# Nanobody variants against a DUF1320 domain-containing protein

A lysine stands at the heart of this binding site, on a helix it shares with several arginines. The target is a DUF1320 domain-containing protein from Pseudomonadaceae, and the binder is a nanobody.

Target sequence: MSYATYQNYLDEFGTDDVPEDGESRIPRAIEKSSRLADSYIRAGGLATPLVDELAIGDIRGHVLDIARYYAWSDNPGDELRKRYEDATRWFEGLASGRNRLQTSEQSSVKTGFHNVRIIRS

Starting nanobody: EVQLVESGGGLVQPGGSLTLSCAASGFSISNYIMAWYRQAPGKKRELVAGILPLDIKDYMDSVKGRFTISRDNAKNSVYLQMNSLRAEDTAVYYCAAWSLKDIDDYDYWGQGTLVTVSS

In silico complex, binder last:
Amino acid sequence: MSYATYQNYLDEFGTDDVPEDGESRIPRAIEKSSRLADSYIRAGGLATPLVDELAIGDIRGHVLDIARYYAWSDNPGDELRKRYEDATRWFEGLASGRNRLQTSEQSSVKTGFHNVRIIRS
Amino acid sequence: EVQLVESGGGLVQPGGSLTLSCAASGFSISNYIMAWYRQAPGKKRELVAGILPLDIKDYMDSVKGRFTISRDNAKNSVYLQMNSLRAEDTAVYYCAAWSLKDIDDYDYWGQGTLVTVSS
């Protein structure tokens, strides 16, 4: 499962930011980046793949930054390396609990304890 | 020459424990995501546990609290400690690796080690 598309990559970085054989490399890079994201998401205690559009929106930019780094792996340069490191650090924060994904609504599928009641009446 | 060699599988009674080992050669595991997968007869291969750099660990729900993945970079080896084993844990267990940095790197797999949980 991929959290971004080739068009998402082009919209984010521009059509000039496409490496040699980019029509093949970029989709593979996005898939690899999405697998990495799933590892961190599971380490943070969440089910994969994500299906919540707000949660996917929280990670798409990071997935794309990592995919761009993979696509240019022979000579990424300092900017791409810094973005890759920042995205990786963000995912590490997800696993540690420093960062959290947005959700559209609290899921009732989990039978965990709800020690805090929400009073709206 | 890249090689992953699993060991430690065997026959164990329900509730018992086993430790699986995976020795890697031809590359340094410190730059890879290392994982254990398993495949029961007639079933698809499924992820059991993964370990990222900085020892960030993920587990499938059915093994959380029972299995622990770890690695020793100095020995270039990965381990799966399996406790409170159940019949449904019976499978061939595979060690796997994939690179964090290089799109052209292949996923590497071991040949597998059989774990049988039976009375």
């Amino acid at each position: 499962m991929s959290y971004a598309t080739y068009q998402n990559y082009l919209d984010e970085f521009g059509t000039d930011d496409v490496p040699e054989d980019g029509e093949s490399r970029i989709p593979r890079a996005i898939e690899k980046s999405s697998r990495l994201a799933d590892s961190y998401i599971r380490a943070g205690g969440l089910a994969t793949p994500l299906v919540d559009e707000l949660a996917i929106g929280d990670i798409r930019g990071h997935v794309l930054d990592i995919a761009r780094y993979y696509a240019w792996s022979d000579n990424p340069g300092d900017e791409l390396r810094k973005r890759y490191e920042d995205a990786t650090r963000w995912f590490e924060g997800l696993a540690s609990g420093r960062n959290r994904l947005q959700t559209s609504e609290q899921s009732s599928v989990k039978t965990g304890f709800h020690n805090v009641r929400i009073i709206r009446s | 020459e890249v090689q992953l060699v699993e060991s430690g599988g065997g026959l164990v009674q329900p509730g018992g424990s086993l430790t699986l080992s995976c020795a890697a050669s031809g590359f340094s595991i410190s730059n890879y995501i290392m994982a254990w997968y398993r495949q029961a007869p007639g079933k698809k291969r499924e992820l059991v546990a993964g370990i990222l750099p900085l020892d960030i660990k993920d587990y499938m729900d059915s093994v959380k609290g029972r299995f622990t993945i770890s690695r020793d970079n100095a020995k270039n080896s990965v381990y799966l400690q399996m406790n409170s084993l159940r019949a449904e844990d019976t499978a061939v267990y595979y060690c796997a690796a994939w690179s964090l940095k290089d799109i052209d790197d292949y996923d590497y797999w071991g040949q597998g080690t059989l774990v049988t949980v039976s009375s």

Numbering runs sequentially along each chain and follows no antibody scheme. Every structure and outcome here is a computed prediction, untested by experiment.

The lysine is target K32, flanked by R25, R28 and R35. The nanobody's CDR3 loop lies along this stretch, while CDR2 meets target S39, Y40, R42 and E92. Each variant is made from and compared with the reference, the best design so far, beginning with the starting nanobody.

## S99->T

Binder S99, in CDR3, makes a backbone hydrogen bond to target K32. With threonine here, predicted affinity is essentially unchanged, and the reference stays.

T99 only grazes K32, while binder D58 gains a hydrogen bond to target S39. The two shifts may offset each other.

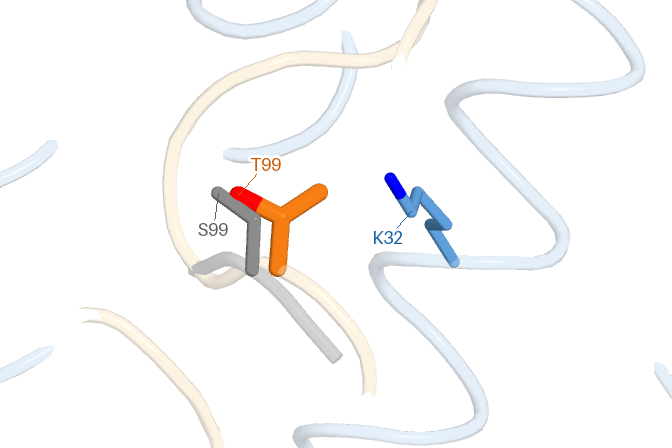
S99->T beside target K32, with the old side chain gray, the new one orange and target residues blue. Each close-up shows one of several predicted models, with close polar atoms joined by dashes; the text goes by what most predictions agree on, which may be fewer bonds.

## D102->Y and I103->G

In CDR3, D102 hardly reaches target K32 and S73, whereas I103 nestles among target R25, R28, A29 and Y70. Replacing both brings a large predicted loss.

The variant cannot be placed reliably on the target, so its contacts are unknown. Glycine may empty the packing site, or tyrosine may crowd the loop.

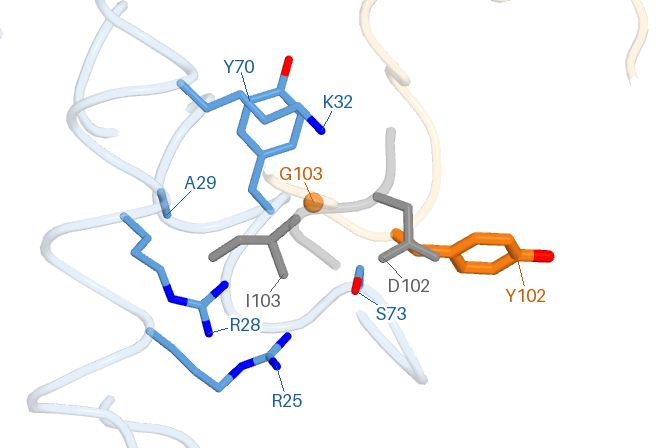
D102->Y and I103->G, laid onto the reference pose, near target R25, R28, K32, Y70 and S73.

## D102->S

Binder D102, with its faint contact to target K32 and S73, now changes alone. Serine is predicted to boost binding, and this variant becomes the reference.

S102 rests against target S73, hydrogen-bonds to it and makes a backbone hydrogen bond to K32. Binder D58 also gains a hydrogen bond to target S39, as does the L100 backbone to target Y84. A small, neutral hydroxyl probably fits here more easily than a carboxylate, which is costly to strip of water.

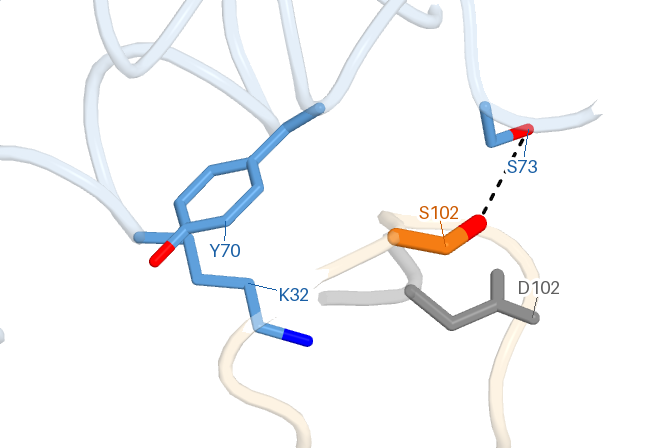
D102->S with target K32, Y70 and S73.

## L54->I and D58->E

In CDR2, L54 skims target E92, while D58 hydrogen-bonds to target S39 and forms a salt bridge with R42. The double variant comes out behind in the prediction.

I54 now packs against E92 and E58 keeps the aspartate's partners, but binder S102 loses its backbone bond to target K32. The longer acid or differently branched isoleucine might shift the fit, though the contacts offer no clear explanation.

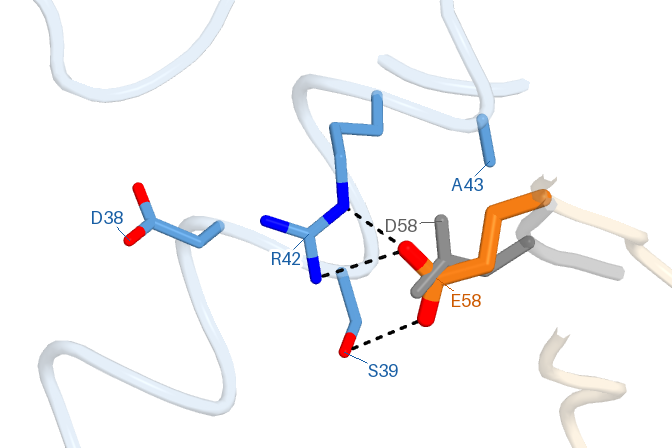
D58->E with target D38, S39, R42 and A43.

## D104->S

Binder D104, in CDR3, forms a salt bridge with target R25 and a hydrogen bond with S73, but lies near the like charge of target D74. On changing it to serine, predicted affinity decreases.

S104 scarcely contacts R25. Losing the salt bridge and hydrogen bond apparently outweighs any relief from repulsion.

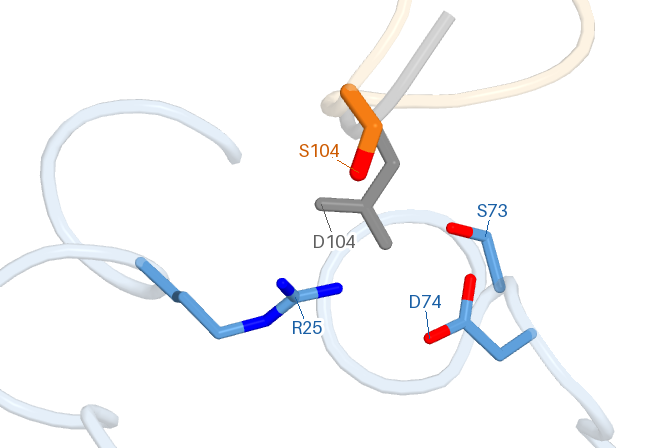
D104->S with target R25, S73 and D74.

## D104->Y

Tyrosine replaces the same aspartate, the partner of target R25 and S73. The modelled interaction gets weaker.

Y104 lies against R25 and hydrogen-bonds to it. Aromatic rings often pair well with arginine, but here that seems a poor substitute for an opposite charge.

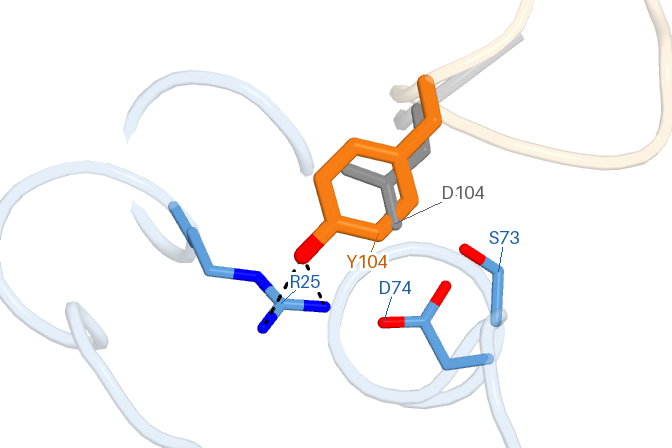
D104->Y with target R25, S73 and D74.

## L52->I and W98->Y

L52 of CDR2 sits against target S39 and Y40, and W98 of CDR3 against target R35. Together, these conservative changes are predicted to diminish binding.

Y98 retains R35, but I52 keeps only Y40. Although binder L47 picks up target R42, D58 lets go of target S39 and L100 loses its backbone bond to target Y84. Branching nearer the backbone at position 52 may unsettle CDR2, but neither change is isolated.

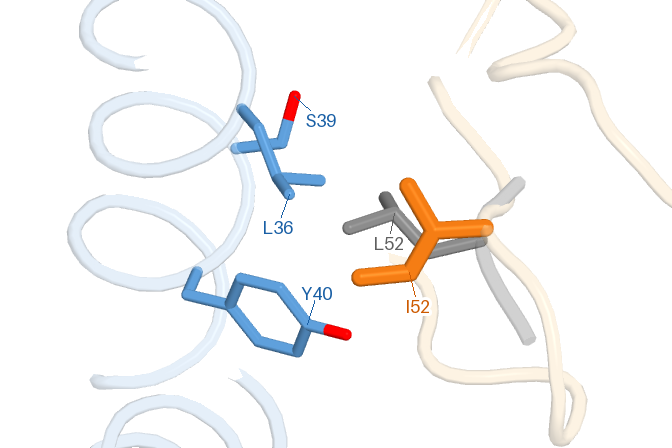
L52->I with target L36, S39 and Y40.

## L52->Y

Binder L52, lying on target S39 and Y40, becomes tyrosine. This variant falls far behind in the prediction.

No dependable binding pose emerges. The ring is plausibly too large for the space that leucine fills against the helix.

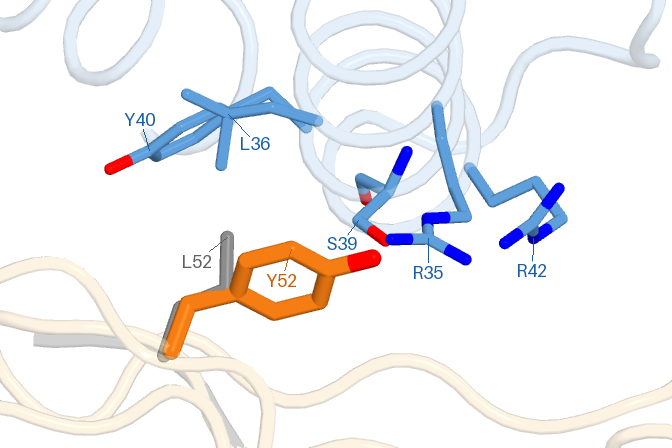
L52->Y, laid onto the reference pose, near target L36, S39, Y40 and R42.

## D104->N

Asparagine offers a neutral counterpart to binder D104, which pairs with target R25 and S73. The result is a predicted loss.

N104 merely brushes target R28 and K32. Since serine, tyrosine and an amide of nearly identical shape all fall short, negative charge is probably what this position contributes.

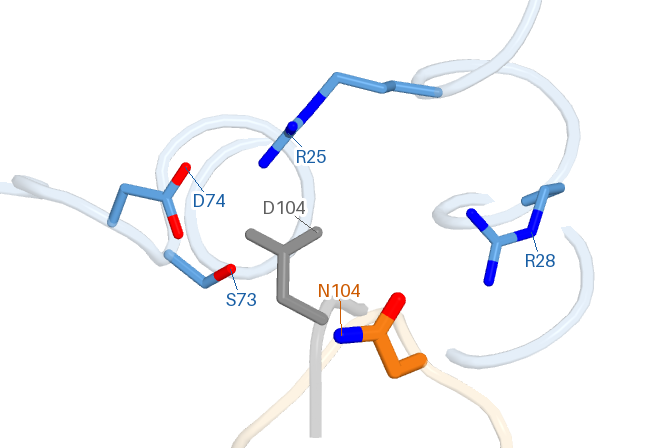
D104->N with target R25, R28, S73 and D74.

## I33->V and L54->K

I33, in CDR1, leans on target L36, and L54, in CDR2, only just reaches target E92. Predicted affinity increases, and both changes enter the reference.

K54 packs against E92 and forms a salt bridge with it. V33 largely withdraws from L36, and binder D58 loses its hydrogen bond to target S39. The new charge pair is the likeliest benefit, although its effect cannot be separated from that of valine.

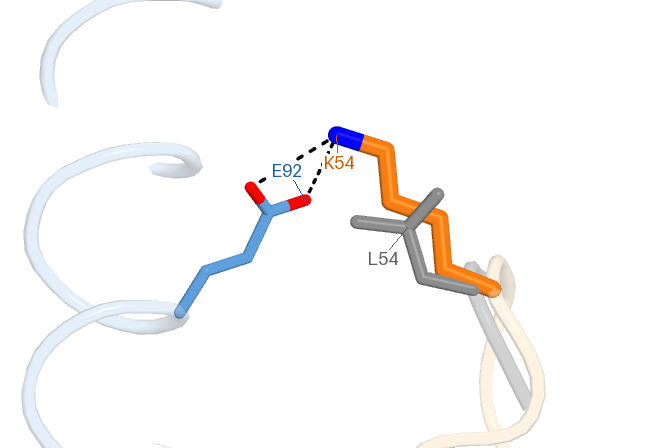
L54->K beside target E92.

## I103->L and D107->A

Binder I103 contacts target R25, R28, A29, K32 and Y70, with a backbone hydrogen bond to R28. Farther along CDR3, D107 forms a salt bridge with target R35. Changing both leaves the modelled interaction about as strong, and neither change is kept.

L103 preserves most of the packing, while A107 has no lasting contact. Binder W98 leaves R35, and D58 regains its bond to target S39. The D107 salt bridge appears dispensable in this setting.

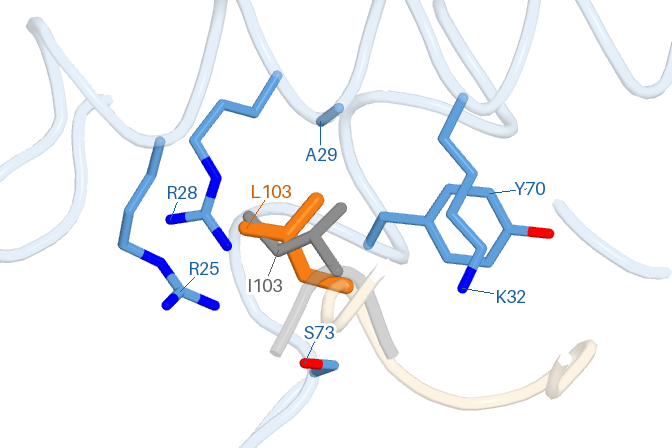
I103->L among target R25, R28, A29, K32, Y70 and S73.

## W98->Y and I103->L

In the current reference, W98 covers target K32, R35 and L36, and I103 lies between target Y70 and the helix bearing R28. The variant comes out level in the prediction, so the reference stands.

L103 reproduces the isoleucine's contacts. Y98 keeps only R35, and binder S102 loses its backbone bond to K32. The tryptophan's broad contact may therefore be worth little.

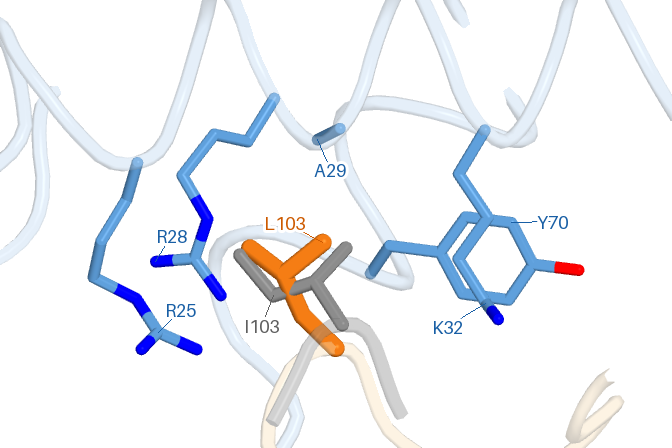
I103->L among target R25, R28, A29, K32 and Y70.

## W98->D

Binder W98, spread across target K32, R35 and L36, gives way to a small acid. This yields a predicted gain and becomes the reference.

D98 forms a salt bridge with K32. Binder D104 adds a salt bridge to target R28 and a backbone bond to K32, and D58 recovers its bond to target S39. In exchange, D58 leaves target A43, and binder S99 and I103 lose backbone bonds. Complementary charge seems to suit this basic helix better than aromatic bulk.

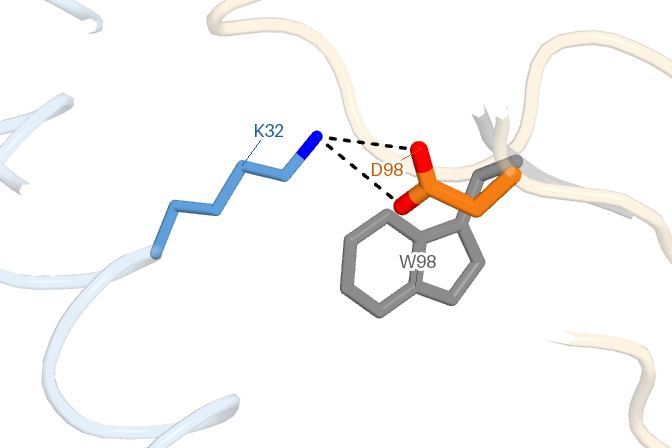
W98->D beside target K32, with the old binder laid onto the new pose.

## K54->Q and I103->P

Binder K54 holds a salt bridge with target E92, and I103 packs among target R25, R28, A29 and Y70. With both replaced, predicted affinity decreases sharply.

Q54 makes little contact with E92. P103 keeps the same neighbours, but binder L100 loses its backbone bond to target Y70. Both the missing charge pair and proline's constraint on the loop could contribute.

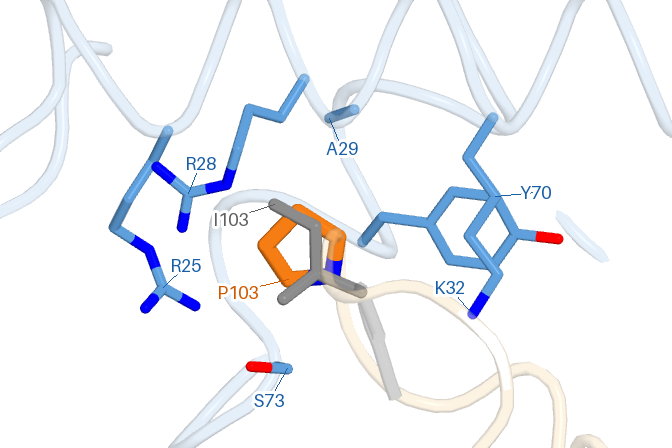
I103->P among target R25, R28, A29 and Y70.

## L100->G

Binder L100, in CDR3, rests on target L36 and makes backbone hydrogen bonds to Y70 and Y84. Removing its side chain has little predicted effect, and the reference keeps leucine.

G100 retains only the bond to Y84, which suggests that the leucine's hydrophobic contact adds little.

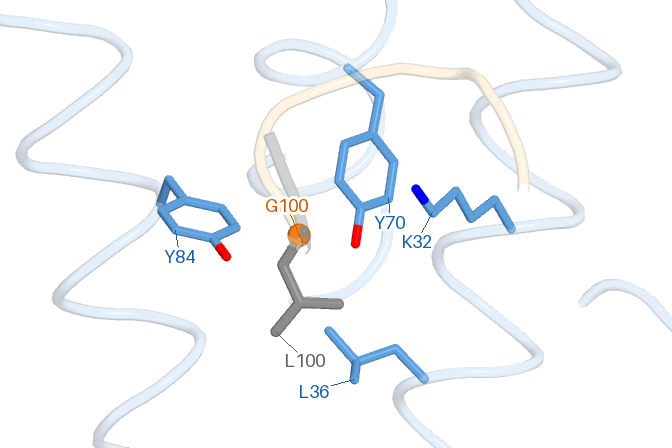
L100->G with target K32, L36, Y70 and Y84.

## Y59->W and D98->Q

Y59 of CDR2 lightly touches target R42, while binder D98 has its salt bridge to target K32. The modelled interaction gets much weaker.

W59 remains marginal, and Q98 only grazes target K32 and R35. Binder S99 and I103 gain backbone bonds, but I103 trades target R25 for K32, and D58 and L100 lose bonds to target S39 and Y70, respectively. Neutralizing position 98 is a likely cause, though the tryptophan may share responsibility.

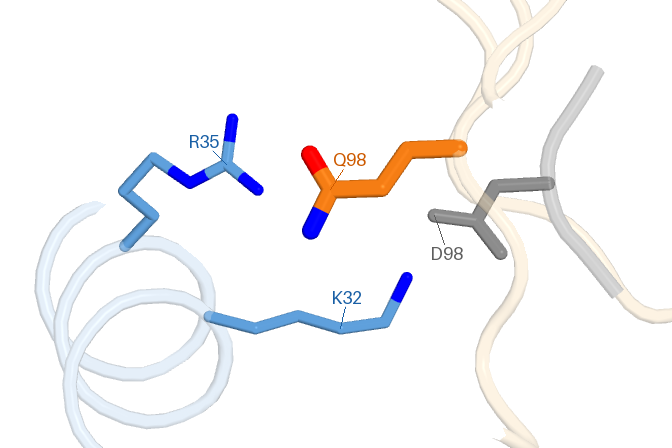
D98->Q with target K32 and R35.

## L100->Q

Glutamine replaces binder L100, which touches target L36 and bonds through its backbone to Y70 and Y84. Predicted binding holds steady, and the change is not carried forward.

Q100 still lies on L36 and hydrogen-bonds to Y70. Like glycine, it points to a position that tolerates quite different residues.

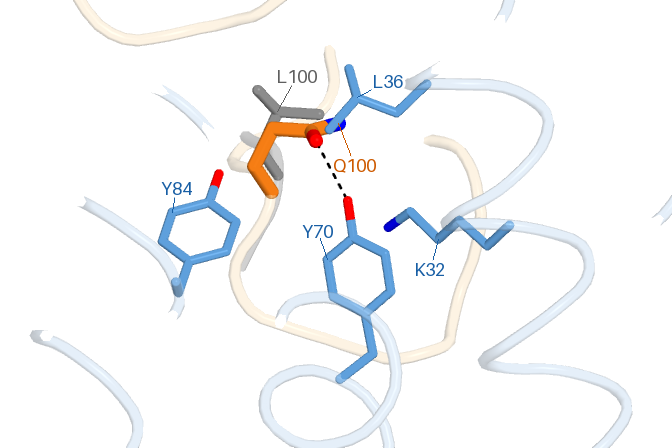
L100->Q with target K32, L36, Y70 and Y84.

## I103->T

Binder I103, surrounded by target R25, R28, A29 and Y70, becomes the smaller, more polar threonine. The change is predicted to diminish binding.

T103 keeps A29 and Y70 but loses both arginines, and binder L100 loses its backbone bond to Y70. Arginine has a hydrocarbon stem as well as a charged tip, and a larger nonpolar side chain probably covers those stems better.

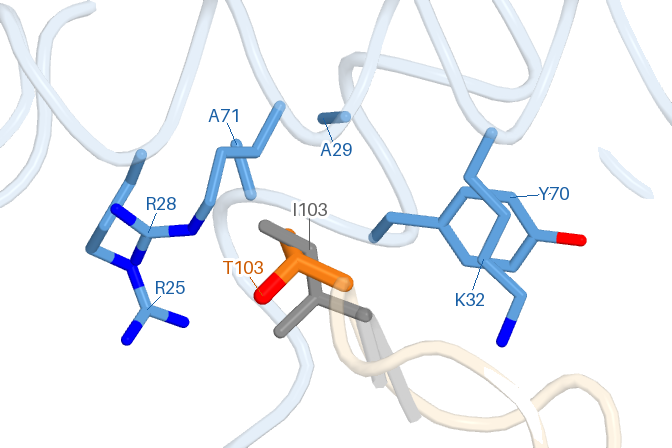
I103->T among target R25, R28, A29 and Y70.

## K101->G and I103->L

K101, in CDR3, makes only glancing contact with target Y69, Y70 and S73, while I103 occupies its site at target R25, R28, A29 and Y70. Changing the pair produces a large predicted loss.

Both new residues keep those contacts. Binder D104 loses its salt bridge to R28, yet D98 gains one to target R35, and binder D58 and S99 also add contacts, so the interface does not explain the size of the loss. Leucine is tolerated in the earlier pairs, which hints, without proof, that glycine makes the loop too flexible.

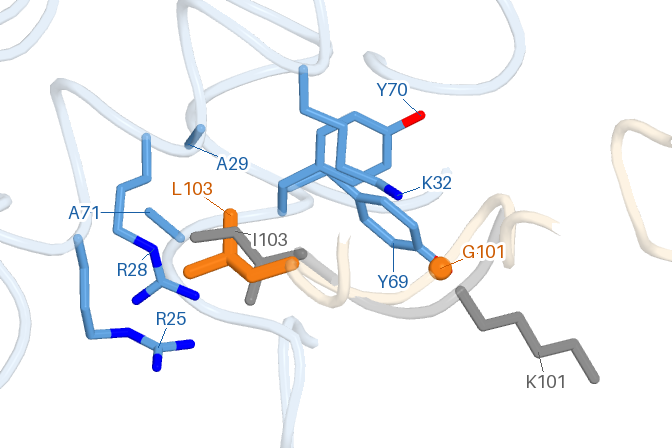
K101->G and I103->L near target R25, R28, A29, Y69 and Y70.

## I33->V, L54->K, W98->D and D102->S together

The best design of the series carries these four changes. It comes out far ahead of the starting nanobody in the prediction, with a confidently modelled interface.

Final nanobody: EVQLVESGGGLVQPGGSLTLSCAASGFSISNYVMAWYRQAPGKKRELVAGILPKDIKDYMDSVKGRFTISRDNAKNSVYLQMNSLRAEDTAVYYCAADSLKSIDDYDYWGQGTLVTVSS

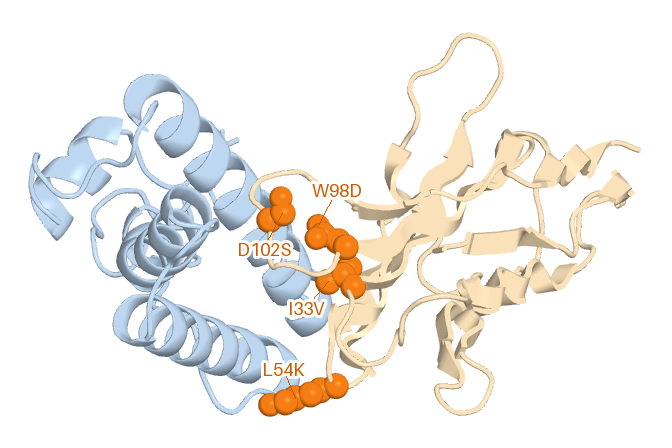
The whole final complex, with the target pale blue, the binder pale orange and the side chains that differ from the start as orange spheres.

## What this target wants from a binder

The predictions favor an acidic CDR3 along the basic helix. In the final design, binder D98, D104 and D105 pair with target K32, R28 and R35, respectively, although D105 is never varied. A small hydroxyl suits binder position 102, and position 103 does best with a sizeable aliphatic side chain against target Y70 and the nearby arginines.

In CDR2, the predictions favor leucine at 52 against target S39 and Y40, lysine at 54 facing target E92, and aspartate at 58 facing target R42. The evidence for the last two comes from paired changes. Binder I56 adds nonpolar packing on target Y40 and A95.

The changes to avoid, on this computed evidence, are neutralizing binder D104, placing a bulky ring at 52 and shrinking I103 to a polar residue. Paired changes also caution against removing the charge at 54 or 98, using glycine at 101, or using glycine or proline at 103. Binder positions 99, 100 and 107 appear more forgiving.